The target is a thioesterase from Sterolibacteriaceae. Its site spans acidic helical surface, a loop with exposed hydrophobic side chains, and a neighboring strand. The binder is a 116-residue nanobody, numbered sequentially rather than by an antibody scheme. All structures and binding outcomes here are computed, and none comes from an assay.

Target sequence: MFGQPFQFAISRQLSTLPTVPMKFDPRRLAAGAYPFAMTVEPRFADMDIVKHINNLAVAEYYEEARVRFLMEVLGEDFLFRAREFRLLVARASYDYLHEARYPTPLEVRAGIARLGRSSFDLAMALFQDERCIGLADVVKVHLVAGKPAPLPAELRAQLESRALRLAPTG

Starting binder: QLQLVESGGGLVQAGGSLRLSCTASGSTYVMGWFRQGPGKEREFVAYITVRFGDTYYADSVKGRFTISRDNAKNTLYLQMNSLKSEDTAVYYCAALRSPDDNRAVWGKGTRVTVSS

Backbone model:
Amino acid sequence: MFGQPFQFAISRQLSTLPTVPMKFDPRRLAAGAYPFAMTVEPRFADMDIVKHINNLAVAEYYEEARVRFLMEVLGEDFLFRAREFRLLVARASYDYLHEARYPTPLEVRAGIARLGRSSFDLAMALFQDERCIGLADVVKVHLVAGKPAPLPAELRAQLESRALRLAPTG
Amino acid sequence: QLQLVESGGGLVQAGGSLRLSCTASGSTYVMGWFRQGPGKEREFVAYITVRFGDTYYADSVKGRFTISRDNAKNTLYLQMNSLKSEDTAVYYCAALRSPDDNRAVWGKGTRVTVSS
Repeated sequence: MFGQPFQFAISRQLSTLPTVPMKFDPRRLAAGAYPFAMTVEPRFADMDIVKHINNLAVAEYYEEARVRFLMEVLGEDFLFRAREFRLLVARASYDYLHEARYPTPLEVRAGIARLGRSSFDLAMALFQDERCIGLADVVKVHLVAGKPAPLPAELRAQLESRALRLAPTG
Repeated sequence: QLQLVESGGGLVQAGGSLRLSCTASGSTYVMGWFRQGPGKEREFVAYITVRFGDTYYADSVKGRFTISRDNAKNTLYLQMNSLKSEDTAVYYCAALRSPDDNRAVWGKGTRVTVSS
């Protein structure tokens, strides 16, 4: 388990045994559930000592994808508009389902999983060889004067337009 | 604690060129340029992602300005060509330390004046 600049939430109960229960909606594994996609070309330097793409590099793929996704949703300059709406990551979690391999290209997909009063959940999935190999979830909180505040109506509408499209459960 | 120091501003004739620099004192996730013209609000010019080197430009500068970064020197550049009087502004370097918080660190700015 490798650390990264952002804290991972990694469950030790899930890490090494094939019988560990999965705690995610299996519809999240479908590429078609996500309105956004970004192709990633892995670099040789992204590999770890066991010749797989390391978890730090994978986390950075997710970071880049969520920034590009939010630029599409909120504008190219959203990163620098904290005076209008400050957004802070409150939680990030990562599920590593299969090993990522060099040099095969990867695809990170993203969409909005949930809108709360002052927060939203950004859902991501990593694909390689047309298979979902990982999931990531990020909770962002809207702040005014350092405190959680309702998502402005305009912001909420833009985020809702990029919701996940999960198949009905019946 | 992250500090950004801009340089390279000055007086230049319309049609001329300038190159701005911004040196960061620590790690950054995204670096960019903004500008504020006389009597105007601050506006986006360009930014570059540090890890992947992807670039984004405001429409008003596309094809004339080029943003780049030297990772070894932790230095951001803005090459400004075909300058126009409407490019006259104070140019600010901005950076995010992570994708977790969109509150940027800002430099003090460097003045660019384009004379006709």

The starting binder is the initial running best. It would seem from the prediction that F52Y leaves affinity where it was. Binder F52 rests against target E60, Y61 and E64, while the tyrosine keeps E64 and trades the others for target R43. The added hydroxyl appears to be accommodated without net benefit, and F52 stays.

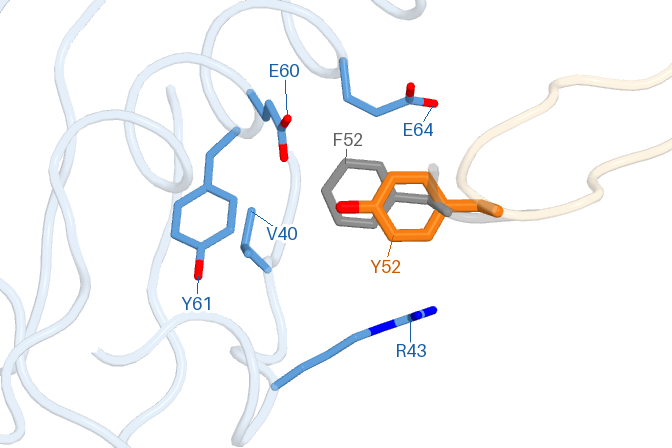
F52Y, with the old side chain in gray, the new one in orange, and target V40, R43, E60, Y61 and E64 in blue. Here and below, any dashes link polar atoms that lie close in one sampled model; the text goes by what most predictions agree on, which may be fewer bonds.

In this binder, D101K is predicted to reduce binding sharply. Binder D101 forms a salt bridge with target R86 and lies against target L88, whereas the lysine variant yields no reliable bound arrangement. A likely cause is that reversing the charge turns attraction to the arginine into repulsion. The edit is dropped.

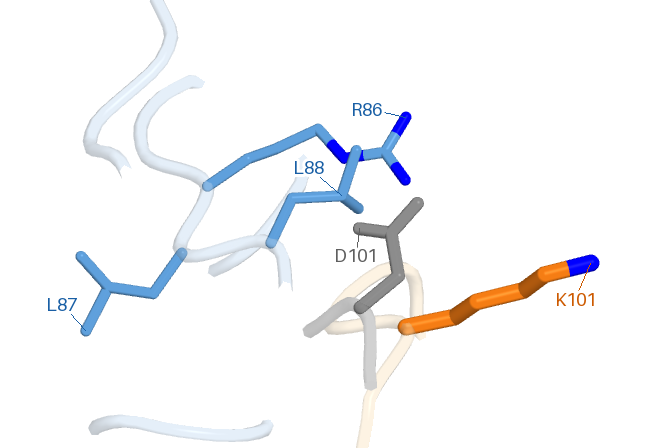
D101K beside target R86, L87 and L88.

Predicted affinity class for R51Q, Y56W, P99R and D100Y together: severely compromised. In the running best, binder R51 pairs with target D46 and E60, binder Y56 hydrogen-bonds to target R68, binder P99 touches target E63, and binder D100 pairs with target R66. The variant cannot be placed on the target with confidence. Removing salt bridges in separate parts of the site may be responsible, but no single edit can be blamed, and none is kept.

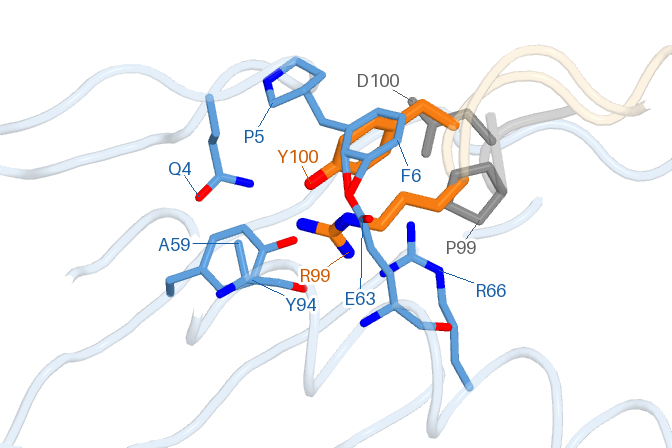
P99R and D100Y laid onto the earlier design's pose, near target F6, E63 and R66.

Binding is modelled for Y47H, R51Y, D54P and D100L, which together hurt it. On the binder, H47 loses the tyrosine's contact with target F80, Y51 exchanges its salt bridges for a hydrogen bond to target E63, and P54 cannot pair with target R68. Binder L100 keeps the backbone hydrogen bond to target V89, which needs no particular side chain, but gives up the salt bridge to target R66. These losses cannot be weighed separately, and the set is discarded.

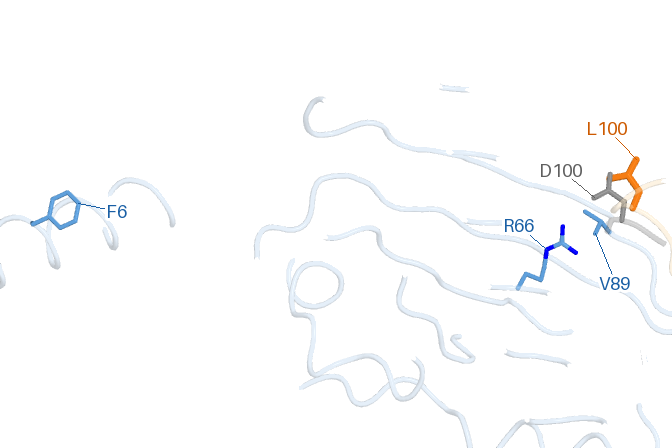
D100L among target F6, R66 and V89.

The binder bearing R51L is expected to engage the target about as tightly as the running best does. Leucine gives up the salt bridges to target D46 and E60, but it also removes a positive charge from beside target R43. It sits against R43 and E60, with its backbone hydrogen-bonded to R43. Lost attraction and relieved repulsion may roughly cancel, so a salt bridge is best judged along with the charges around it. R51 stays.

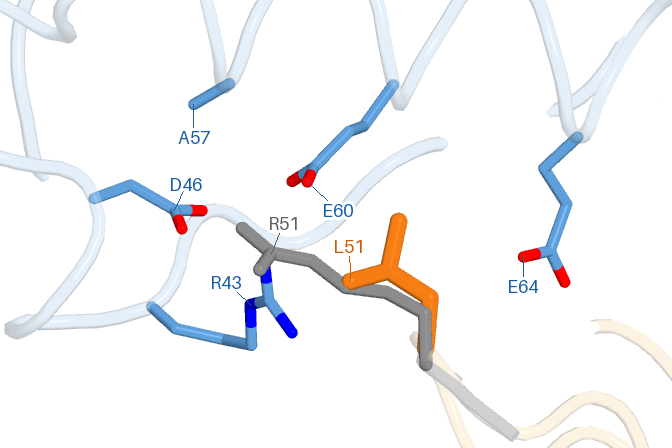
R51L with target R43, D46 and E60.

If P99R is tested, it should come out behind the running best. The arginine retains proline's contact with target E63, reaches target V67, and adds salt bridges to target E63 and E64, so its own contacts do not explain the decline. Elsewhere, binder N102 loses its backbone pairing with target L87, and binder T49 comes away from target E64. Proline's rigid ring may help shape this binder loop, and it is retained.

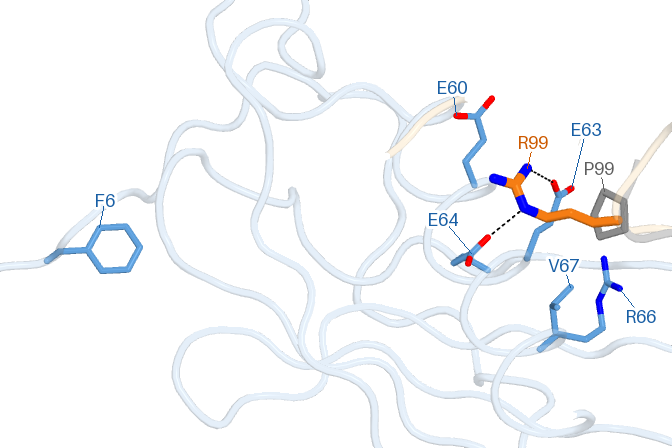
P99R facing target E63, E64, R66 and V67.

It would seem that D54A leaves predicted affinity higher. Binder D54 makes a salt bridge with target R68 but also sits near the like charge of target E64. Alanine hardly reaches either residue, and binder T49 gains a hydrogen bond to E64. Plausibly, holding a carboxylate against this acidic helix costs more than the salt bridge returns. D54A is carried forward into the running best.

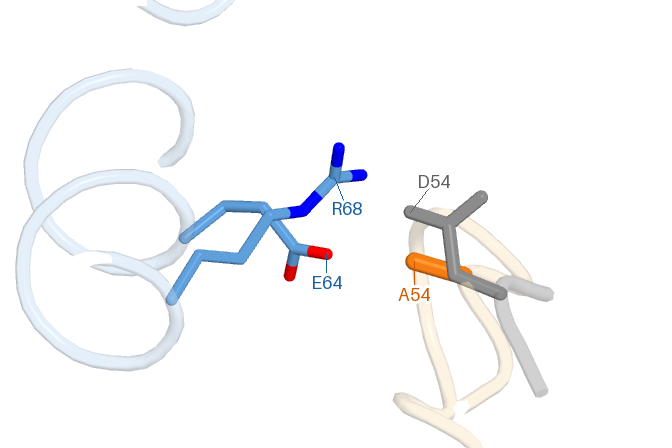
D54A next to target E64 and R68.

In this binder, combining Y29W, G32D, R51Y and D101P greatly reduces computed binding. No dependable complex emerges, so only the old contacts offer clues. Binder Y29 lies on target E63 and V67, and binder G32 just grazes target F80, an unpromising neighbor for a new charge. The edits also remove the charges that pair binder R51 with target D46 and E60, and binder D101 with target R86. Any of these could contribute, and all are dropped.

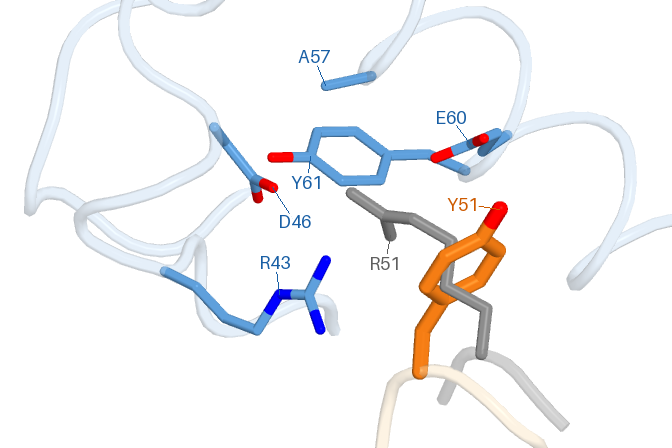
R51Y laid onto the earlier design's pose, near target R43, D46, E60 and Y61.

Predicted affinity class for S98N: essentially unaltered. Neither serine nor asparagine holds a lasting contact with the target, which fits a position where one small polar residue can replace another. Packing shifts a little elsewhere without evident effect. The running best still carries only D54A.

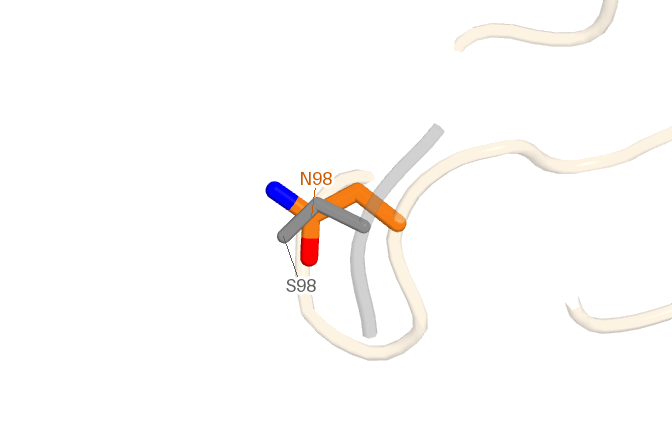
S98N, with no target residue close enough to be drawn.

Binding is modelled for Y47F, R51V, F52H and A94V, which as a group weaken it. Binder F47 keeps the contacts with target M71, L79 and F80, and binder V94 still meets F80, although binder W106 no longer does. Binder V51 loses the salt bridges to target D46 and E60, while binder H52 leaves E60 and hydrogen-bonds to target E64. The contacts change most at binder positions 51 and 52, but this variant does not isolate a cause. It is set aside.

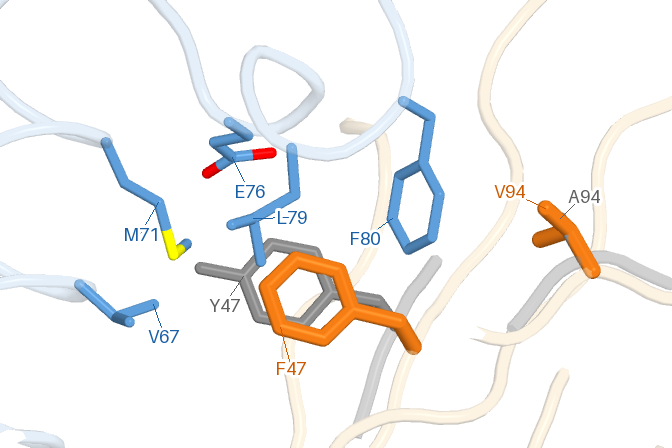
Y47F and A94V around target M71, L79 and F80.

The binder bearing A54S is predicted to hold the target about as tightly as the running best does. Where alanine scarcely makes contact, serine hydrogen-bonds to target E64 and R68. Such bonds may only repay the cost of displacing water. The tie suggests that the earlier gain at this position comes from shedding the negative charge. A54 stays.

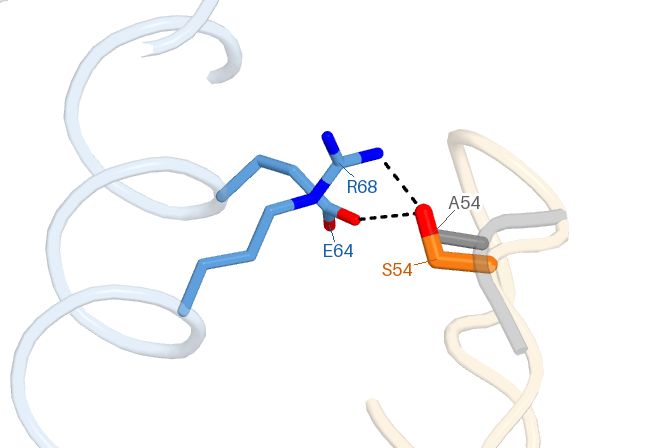
A54S next to target E64 and R68.

If L96Y is tested, it should come out level with the running best. Both side chains lie against target L79 and F80, and tyrosine adds a hydrogen bond to the L79 backbone. Meanwhile binder V30 loses touch with F80, and binder N102 with L79. The larger ring may gain its contacts at its neighbors' expense, and the edit is not kept.

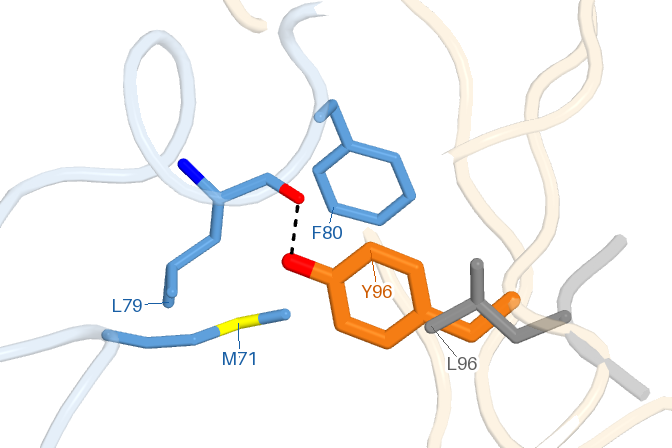
L96Y beside target M71, L79 and F80.

It would seem that F52H on its own leaves modelled affinity lower. Histidine hydrogen-bonds to target R43 and E60 but lacks phenylalanine's packing against target E60 and Y61, and binder R51 loses its salt bridge to target D46. Tyrosine gives up that same packing without penalty, so the better inference is that this position prefers a larger, less polar ring than histidine's. F52 is retained.

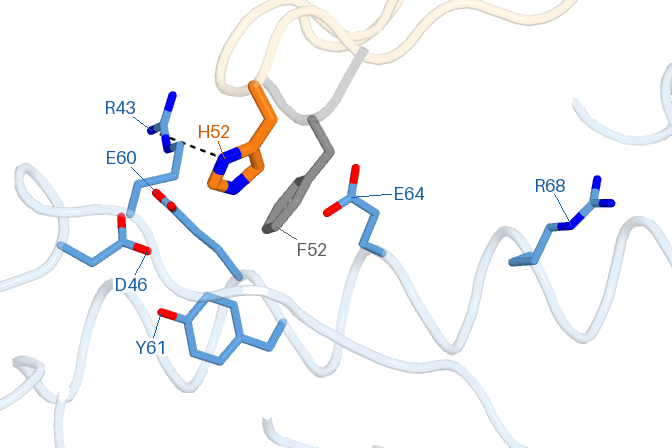
F52H among target R43, D46, E60, Y61 and E64.

In this binder, D101Y is expected to reduce binding. Tyrosine only brushes target R86, losing both the aspartate's salt bridge and its contact with target L88. Next door, binder D100 gains a salt bridge to target K140 but loses its backbone hydrogen bond to target V89. Together with D101K, this suggests that the aspartate helps seat the binder loop along the target strand. D101 stays.

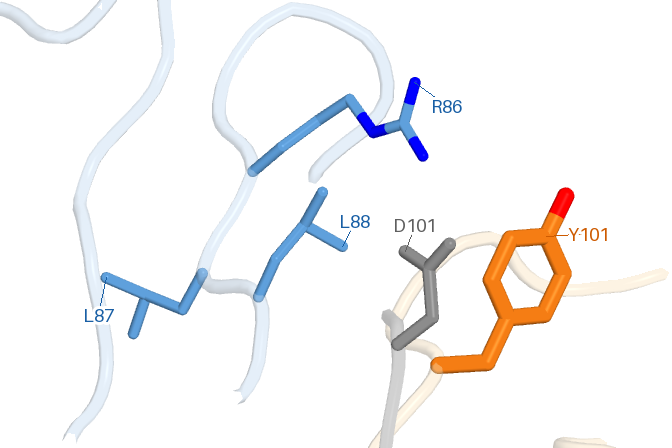
D101Y beside target R86, L87 and L88.

Predicted affinity class for T49S, V50I, L96V and S98N together: improved. Binder S49 makes only marginal contact with target E64, and binder Y29 picks up a hydrogen bond to that glutamate as the threonine's is lost. The shorter binder V96 still covers target L79 and F80, and binder P99 now reaches target V67. Binder I50 and N98 have no persistent target contact. Smaller side chains may let the surfaces settle together, but the credit cannot be divided, beyond noting that S98N alone is neutral. All four edits join D54A in the running best.

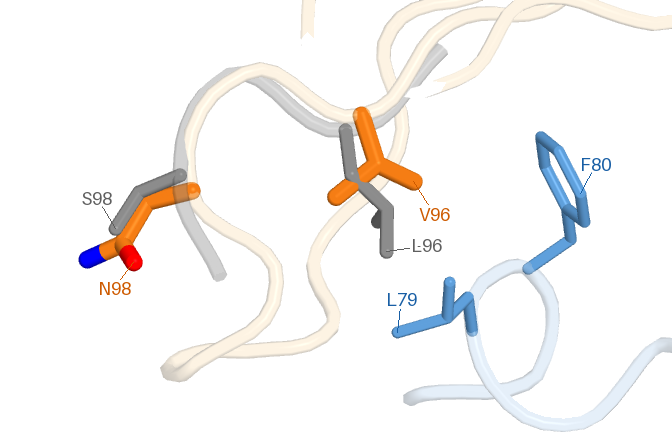
L96V and S98N, with target L79 and F80.

Binding is modelled for V30A, which helps it. Binder V30 touches target L79 and F80, whereas alanine makes no consistent contact. In exchange, binder Y47 meets target L79 and binder F44 regains target E76, though Y47 loses a hydrogen bond to the E76 backbone. The direct contacts do not account for the gain; perhaps trimming the valine lets the target loop fit better against the binder's aromatic residues. V30A is kept.

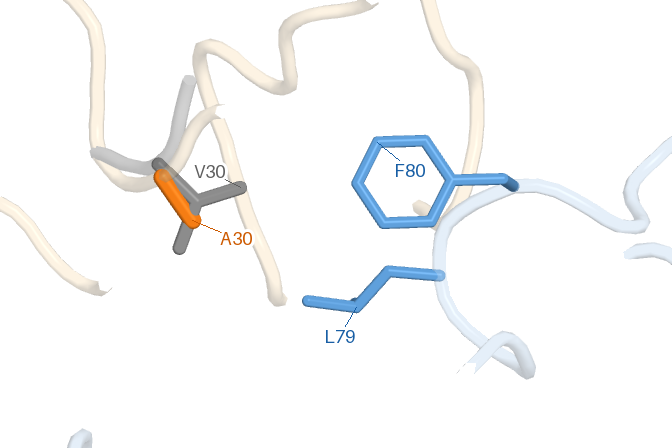
V30A near target L79 and F80.

The overall best carries V30A, T49S, V50I, D54A, L96V and S98N. It is predicted to bind far better than the starting binder, and its interface is modelled with confidence.

Final binder: QLQLVESGGGLVQAGGSLRLSCTASGSTYAMGWFRQGPGKEREFVAYISIRFGATYYADSVKGRFTISRDNAKNTLYLQMNSLKSEDTAVYYCAAVRNPDDNRAVWGKGTRVTVSS

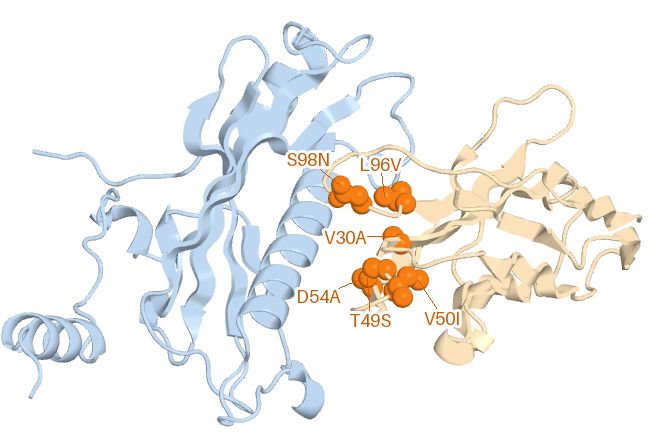
The whole final complex, with the target in pale blue, the binder in pale orange, and side chains that differ from the start as orange spheres.

For this target, the predictions favor a hydrophobic cradle around target L79 and F80, supplied by binder F34, Y47, A94, V96, A104 and W106, with binder Y29, F44 and Y56 on the adjoining surface. Most of these are supported by their contacts rather than by individual edits. Extra bulk shows no advantage here: tyrosine at binder position 96 only ties with leucine, and alanine beats valine at 30.

Along the target strand, the models favor aspartate at binder position 101, facing target R86, and proline over arginine at 99. Binder D100 pairs with target R66 and the V89 backbone, and binder N102 hydrogen-bonds to the backbone of target F78, F85 and L87, though neither is edited alone. Against the acidic helix, the preference is for phenylalanine or tyrosine at binder position 52 and a small neutral residue at 54, while 51 accepts arginine or leucine.

The predictions argue against lysine or tyrosine at binder position 101, histidine at 52, and aspartate at 54 beside target E64. They also give little support to adding a salt bridge or hydrogen bond for its own sake, since neighboring charges and fit appear to matter as much.